# Designing a nanobody against HMCES

The target is human abasic site processing protein HMCES: CGRTSCHLPRDVLTRACAYQDRRGQQRLPEWRDPDKYCPSYNKSPQSNSPVLLSRLHFEKDADSSERIIAPMRWGLVPSWFKESDPSKLQFNTTNCRSDTVMEKRSFKVPLGKGRRCVVLADGFYEWQRCQGTNQRQPYFIYFPQIKTEKSGSIGAADSPENWEKVWDNWRLLTMAGIFDCWEPPEGGDVLYSYTIITVDSCKGLSDIHHRMPAILDGEEAVSKWLDFGEVSTQEALKLIHPTENITFHAVSSVVNNSRNNTPECLAPV

The starting nanobody, numbered sequentially rather than by an antibody scheme: EVQLVESGGRLVRTGGSLRLSCAASGFTFSTYAMGWFRQAPGKEREVVAAISWSGGITWHADFVKGRFTISRDNAKNTVYLQMNSLKPEDTAVYYCAAKSYQFYDSPKEYKYWGQGTQVTVSS

All structures and outcomes here are computed predictions, untested by experiment.

## Candidate 1

Problem: Do Ile57→Arg in CDR2, plus Gln102→Glu and Lys111→Asn in CDR3, hurt the nanobody's predicted binding?

Solution: Yes, badly. Beforehand, Ile57 rests against the target's Thr148, Glu164, Lys165 and Asp168. Gln102 hydrogen-bonds to the backbone of target Trp170, and Lys111 to target Gln20 and the Gly24 backbone. The variant cannot be placed reliably, so its contacts are unknown. The starting sequence remains the working design.

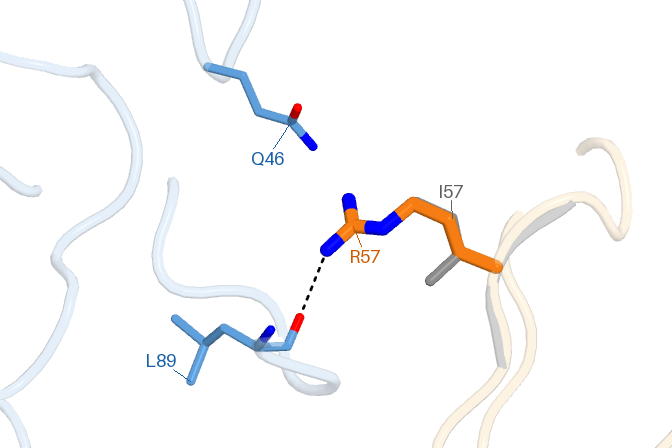
Ile57→Arg near target Gln46 and Leu89, with the old binder overlaid on the new pose, the old side chain gray, the new one orange and target residues blue. Here and below, any dashes link polar atoms that lie close in one sampled model; a bond that most other predictions lack is treated as absent in the text.

## Candidate 2

Problem: Pick the word for predicted binding after the binder swaps Gln102→Thr and Lys111→Asp: stronger or weaker?

Solution: Much weaker, and both are dropped. Again, no dependable pose emerges. Threonine may be too short to reach the target's Trp170 backbone as glutamine does, but the simultaneous charge reversal at binder position 111 prevents assigning blame.

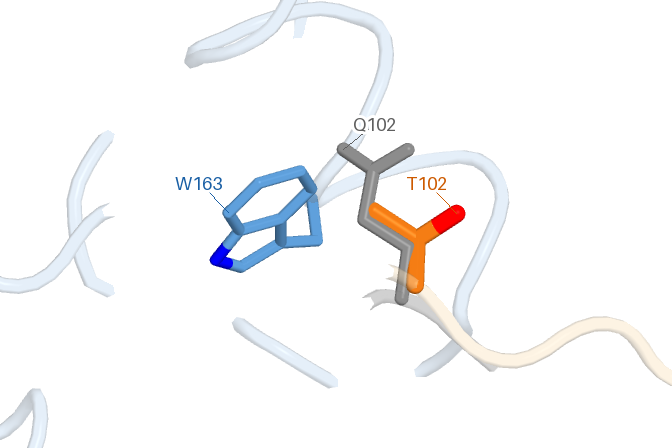
Gln102→Thr with target Trp163, the old binder superimposed on the new pose.

## Candidate 3

Problem: With Ser100→Gly and Lys111→Asp in CDR3, is the binder predicted to become less sticky toward HMCES?

Solution: No, it is predicted to be stickier, and this becomes the working design. Glycine gives up serine's hydrogen bond to target Gln26, while Asp111 touches target Gln20 without lysine's hydrogen bonds. Binder Trp59 also loses its bond to the target's Lys147 backbone.

In exchange, binder Thr58, Gln102 and Tyr112 gain hydrogen bonds to the target's Glu149, Asp168 backbone and Gln20, respectively. The benefit may come from the loops settling differently. Asp111 is evidently acceptable here, which casts suspicion on Thr102 in candidate 2.

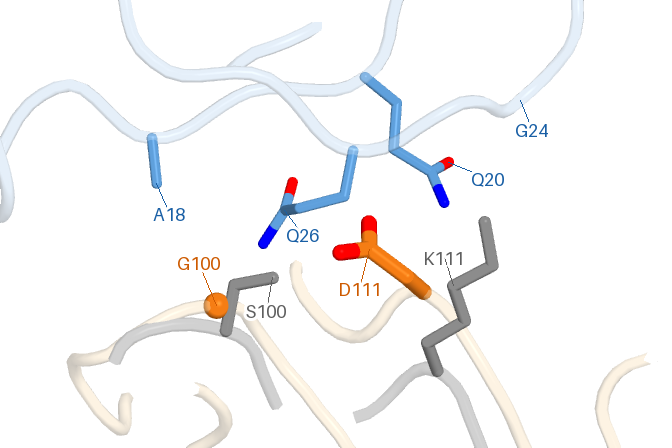
Lys111→Asp and Ser100→Gly beside target Ala18, Gln20, Gly24 and Gln26.

## Candidate 4

Problem: Do Gly100→Ser and Gln102→His leave the binder's predicted affinity unchanged?

Solution: No, it falls steeply, and neither swap is kept. Ser100 lies against target Gln26. His102 preserves glutamine's contacts with target Ala16, Asn169 and the Asp168 backbone, but loses the hydrogen bond to the Trp170 backbone. Binder Tyr112 also loses its bond to the target's Gly24 backbone. A rigid ring may be unable to mimic glutamine's flexible amide, though that swap is not tested alone.

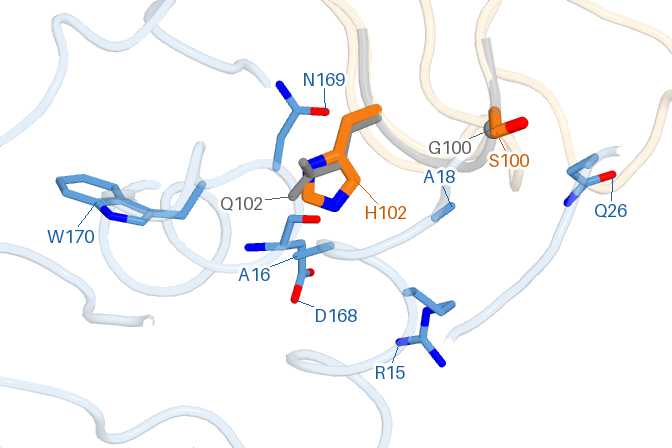
Gln102→His and Gly100→Ser among target residues including Ala16, Gln26, Asp168, Asn169 and Trp170.

## Candidate 5

Problem: If the working design acquires Asp111→Ser and Tyr112→Gln in CDR3, which way does modelled binding move?

Solution: Sharply downward, so both are discarded. Ser111 adds a hydrogen bond to target Gln20, but Gln112 only grazes target Gln20 and Gly24, where tyrosine hydrogen-bonds to both. Farther away, binder Ile57 loses target Lys165 and Asp168, and binder His60 loses its bond to target Glu149. New backbone hydrogen bonds elsewhere do not compensate. Tyrosine's reach may help hold the whole binder in position.

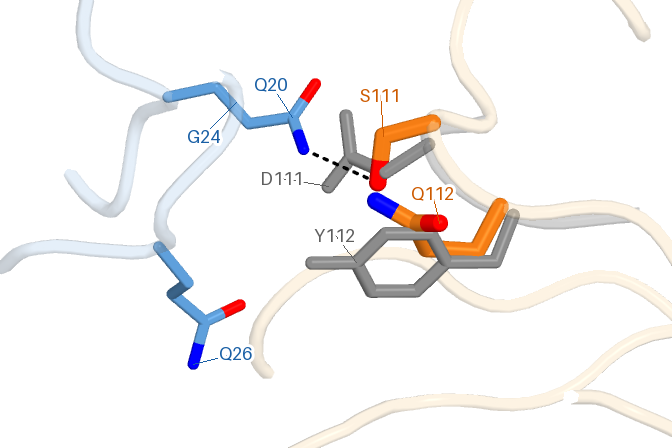
Tyr112→Gln and Asp111→Ser facing target Gln20, Gly24 and Gln26.

## Candidate 6

Problem: Do Ser30→Tyr in CDR1 and Gly100→Ser in CDR3 hurt predicted binding?

Solution: Yes, severely, and the working design stands. Ser30 has no lasting target contact, and Gly100 only brushes target Ala18 and Gln26. With no trustworthy pose for the variant, the contacts cannot explain the loss.

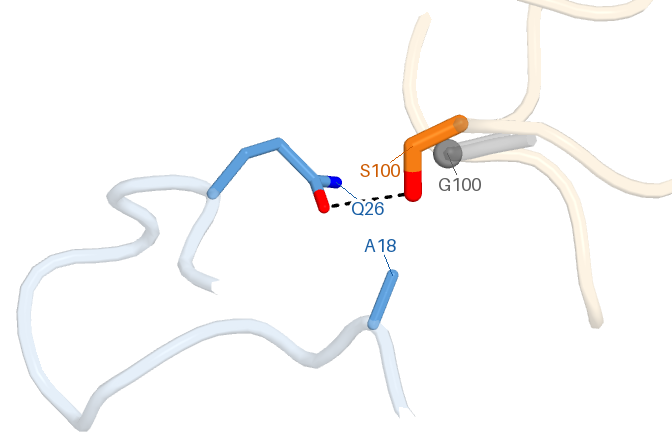
Gly100→Ser alongside target Ala18 and Gln26.

## Candidate 7

Problem: Which word fits computed binding with Gly26→Arg in CDR1 and Gly100→Ser in CDR3: stronger or weaker?

Solution: Far weaker, so neither carries forward. Binder Gly26 has no stable partner on the target, and the variant's placement is uncertain. Replacing glycines can restrict the shapes a loop adopts, but no contact shows whether that happens here.

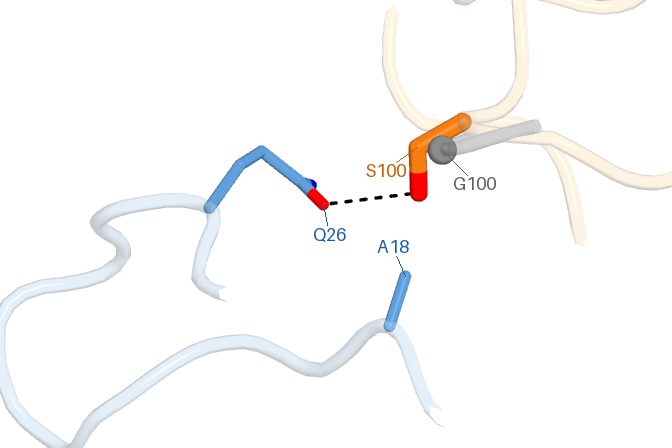
The Gly100→Ser site with target Ala18 and Gln26.

## Candidate 8

Problem: With Gly100→Ser and Gln102→Tyr, should we expect a less sticky binder?

Solution: Yes, it is predicted to be much less sticky and is set aside. No reliable pose is found. Tyrosine may be too bulky where Gln102 fits against target Ala16 and Asn169 and bonds to the Asp168 and Trp170 backbones. Ser100 recurs in these losses, but always with another swap, so its share is unresolved.

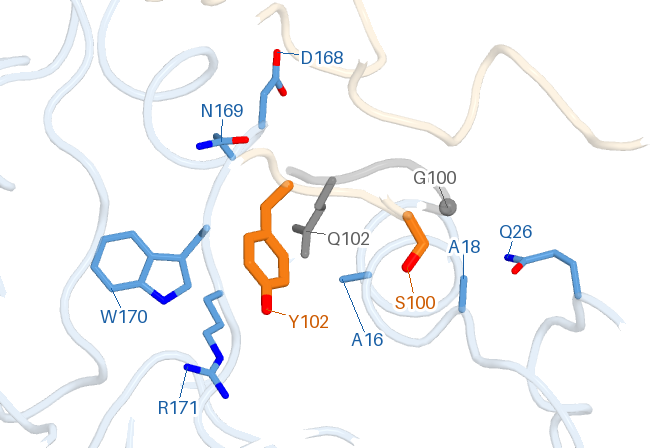
Gln102→Tyr and Gly100→Ser with target residues including Ala16, Gln26, Asn169 and Trp170.

## Candidate 9

Problem: Do the CDR3 swaps Lys99→Arg, Gly100→Gln and Phe103→Leu leave predicted binding unchanged?

Solution: No, it rises slightly, and all three enter the working design. Arg99 makes no persistent contact, whereas lysine skims target Ala18. Gln100 settles against target Ala18 and Gln26, which glycine hardly reaches. Leu103 keeps phenylalanine's contact with target Ile146 and its backbone hydrogen bond to target Asn169, but no longer packs against the latter.

Binder Asp111 and Tyr112 now also engage target Gln26, while Tyr112 and Gln102 lose their bonds to target Gln20 and Asp168, respectively. Fuller contact around Gln26 may narrowly outweigh the losses.

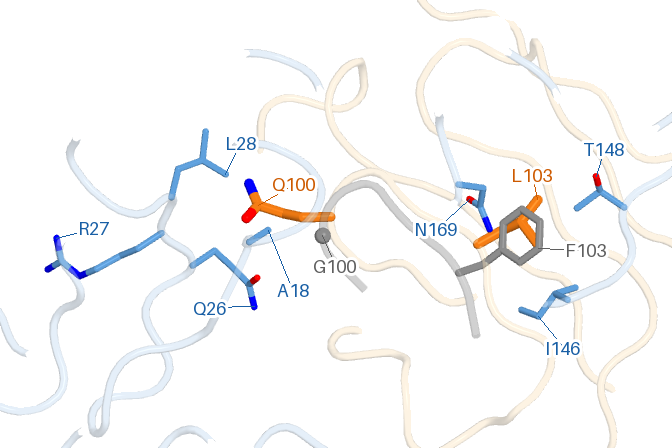
Phe103→Leu and Gly100→Gln with target residues including Ala18, Gln26, Ile146 and Asn169.

## Candidate 10

Problem: Suppose the working design takes on Ser54→His in CDR2 and Asp105→Glu in CDR3. Where does predicted binding go?

Solution: Downward, and the pair is rejected. Unlike serine, His54 reaches target Asp168 with a hydrogen bond, and Glu105 keeps aspartate's contact with target Ile146. However, binder Ile57 separates from target Asp168, and binder Gln100 from target Gln26. An added hydrogen bond may not repay lost packing, since polar groups already bond well with water.

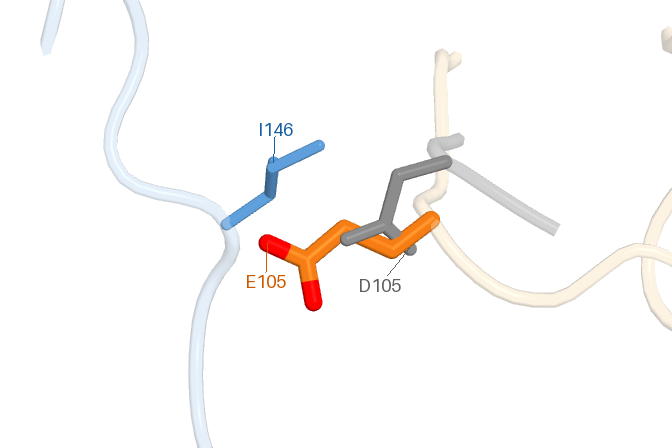
Asp105→Glu next to target Ile146.

## Candidate 11

Problem: Do Thr28→Asp in CDR1 and Leu103→Phe in CDR3 hurt modelled binding?

Solution: Yes, they do, and neither stays. Binder position 28 has no regular target contact either way. Phe103 regains packing against target Asn169, and some contacts appear elsewhere, but binder Ile57, Gln100 and Asp105 lose their packing against target Asp168, Gln26 and Ile146, respectively. The larger ring may shift the loops, although the new charge at 28 could also matter.

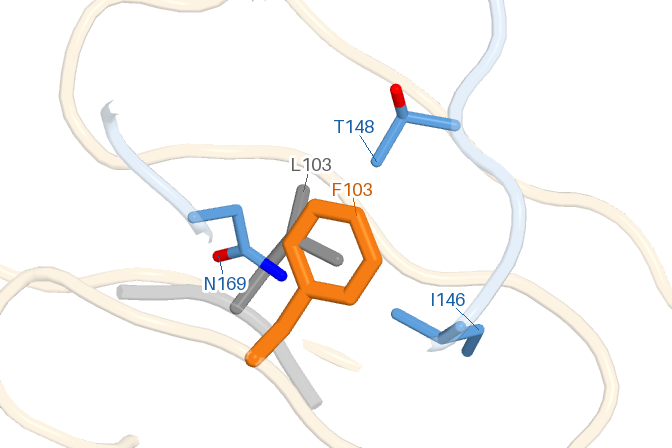
Leu103→Phe beside target Ile146, Thr148 and Asn169.

## Candidate 12

Problem: Choose a word for predicted binding with Trp59→Tyr in CDR2 and Asp105→Ser in CDR3: stronger or weaker?

Solution: Neither; it is about equal, and the working design is retained. Tyr59 leans on target Ile146 as tryptophan does, suggesting that a smaller aromatic ring suffices. Ser105 nearly loses aspartate's contact with that same residue, with no evident net cost.

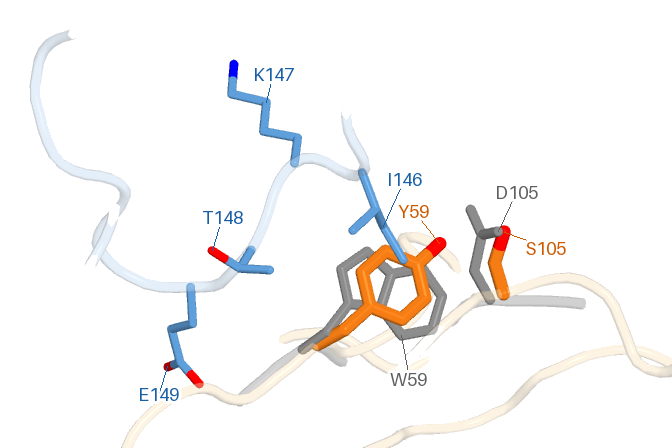
Trp59→Tyr and Asp105→Ser along target Ile146 through Glu149.

## Candidate 13

Problem: With Thr31→Glu in CDR1 and Gln100→Ser in CDR3, does the modelled binder become less sticky?

Solution: No, it is predicted to be about as sticky, and the swaps are not adopted. Neither residue at binder position 31 holds a target contact. Ser100 trades glutamine's packing against target Ala18 and Gln26 for a hydrogen bond to Gln26. Serine is thus tolerated in this setting, a caution against blaming it alone for earlier losses.

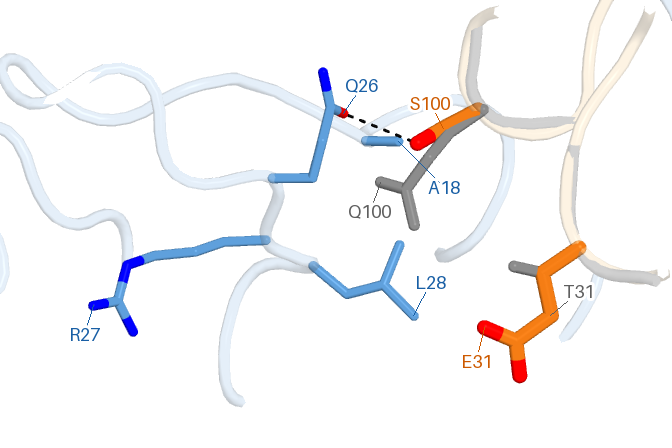
Gln100→Ser and Thr31→Glu with target Ala18, Gln26, Arg27 and Leu28.

## Candidate 14

Problem: Do Thr58→Glu and Trp59→Tyr in CDR2, with Leu103→Ile in CDR3, leave computed binding unchanged?

Solution: No, it goes up, giving a new working design. Glu58 keeps the backbone-to-backbone hydrogen bond with target Glu149 and replaces threonine's additional hydrogen bond with packing. Backbone pairing needs no particular side-chain charge, which may be why two glutamates can be neighbours. Tyr59 and Ile103 still meet target Ile146, and Ile103 retains the backbone bond to target Asn169. Such similar contacts do not explain the gain or single out a swap.

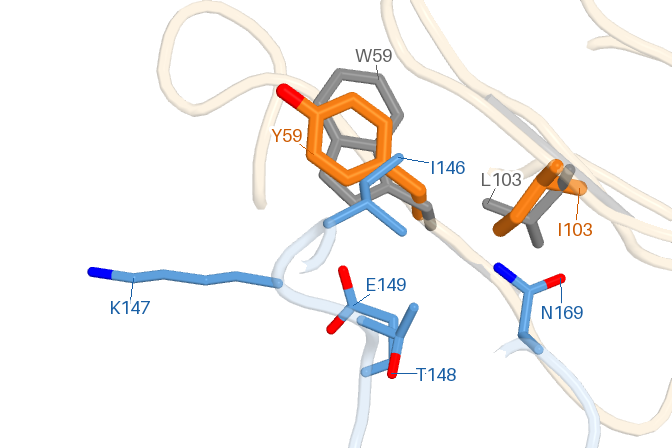
Leu103→Ile and Trp59→Tyr with target Ile146 through Glu149 and Asn169.

## Candidate 15

Problem: If the working design acquires Gln100→Pro and Asp111→Asn, which direction does predicted binding take?

Solution: It stays roughly flat, so the working design holds. Pro100 covers target Ala18 and Gln26 as glutamine does, suggesting that this contact needs no amide. Asn111 gains a hydrogen bond to target Gln20 but leaves target Gln26, and binder Tyr112 makes the same trade. These and other small shifts appear to cancel.

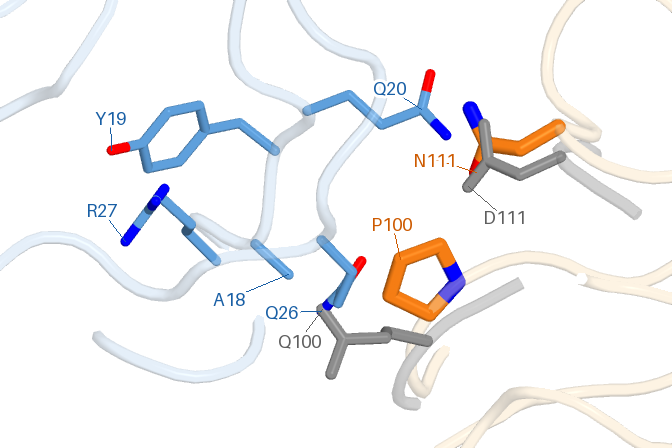
Gln100→Pro and Asp111→Asn near target Ala18, Tyr19, Gln20, Gln26 and Arg27.

## What HMCES wants from a binder

The best design is candidate 14, predicted to bind far better than the start: EVQLVESGGRLVRTGGSLRLSCAASGFTFSTYAMGWFRQAPGKEREVVAAISWSGGIEYHADFVKGRFTISRDNAKNTVYLQMNSLKPEDTAVYYCAARQYQIYDSPKEYDYWGQGTQVTVSS

It carries Thr58→Glu, Trp59→Tyr, Lys99→Arg, Ser100→Gln, Phe103→Ile and Lys111→Asp.

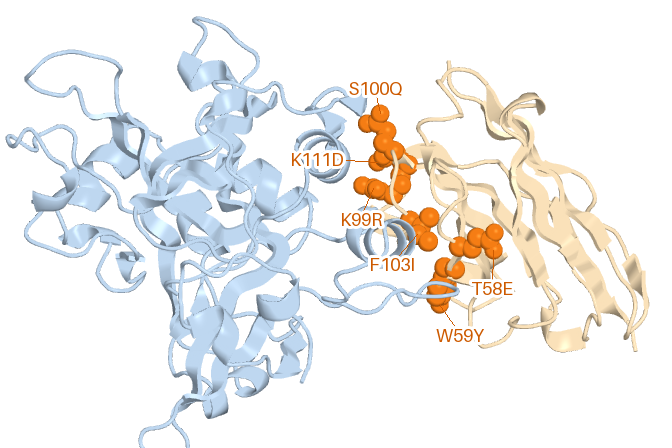
The final complex, with HMCES pale blue, the nanobody pale orange and side chains that differ from the start as orange spheres.

The predictions favor hydrophobic cover for target Ile146, from an aromatic residue at binder position 59 and an aliphatic one at 103, whose backbone bonds to target Asn169. In the favored design, binder Glu58 and His60 hold target Glu149, binder Ile57 lies against target Thr148, Asp168 and Asn169, and the rings of binder Trp53 and Tyr101 meet target Arg15.

They also favor glutamine at binder position 102, bonding to the target's Trp170 backbone, and tyrosine at 112, near target Gln20 and Gln26. Binder positions 100 and 111 are more permissive: glutamine and aspartate serve there, and proline with asparagine does about as well.

The changes to avoid are replacements of binder Gln102 or Tyr112, which always accompany large predicted losses, though never as lone swaps. The predictions also give no reason to alter CDR1, or to gain a hydrogen bond at the cost of existing packing.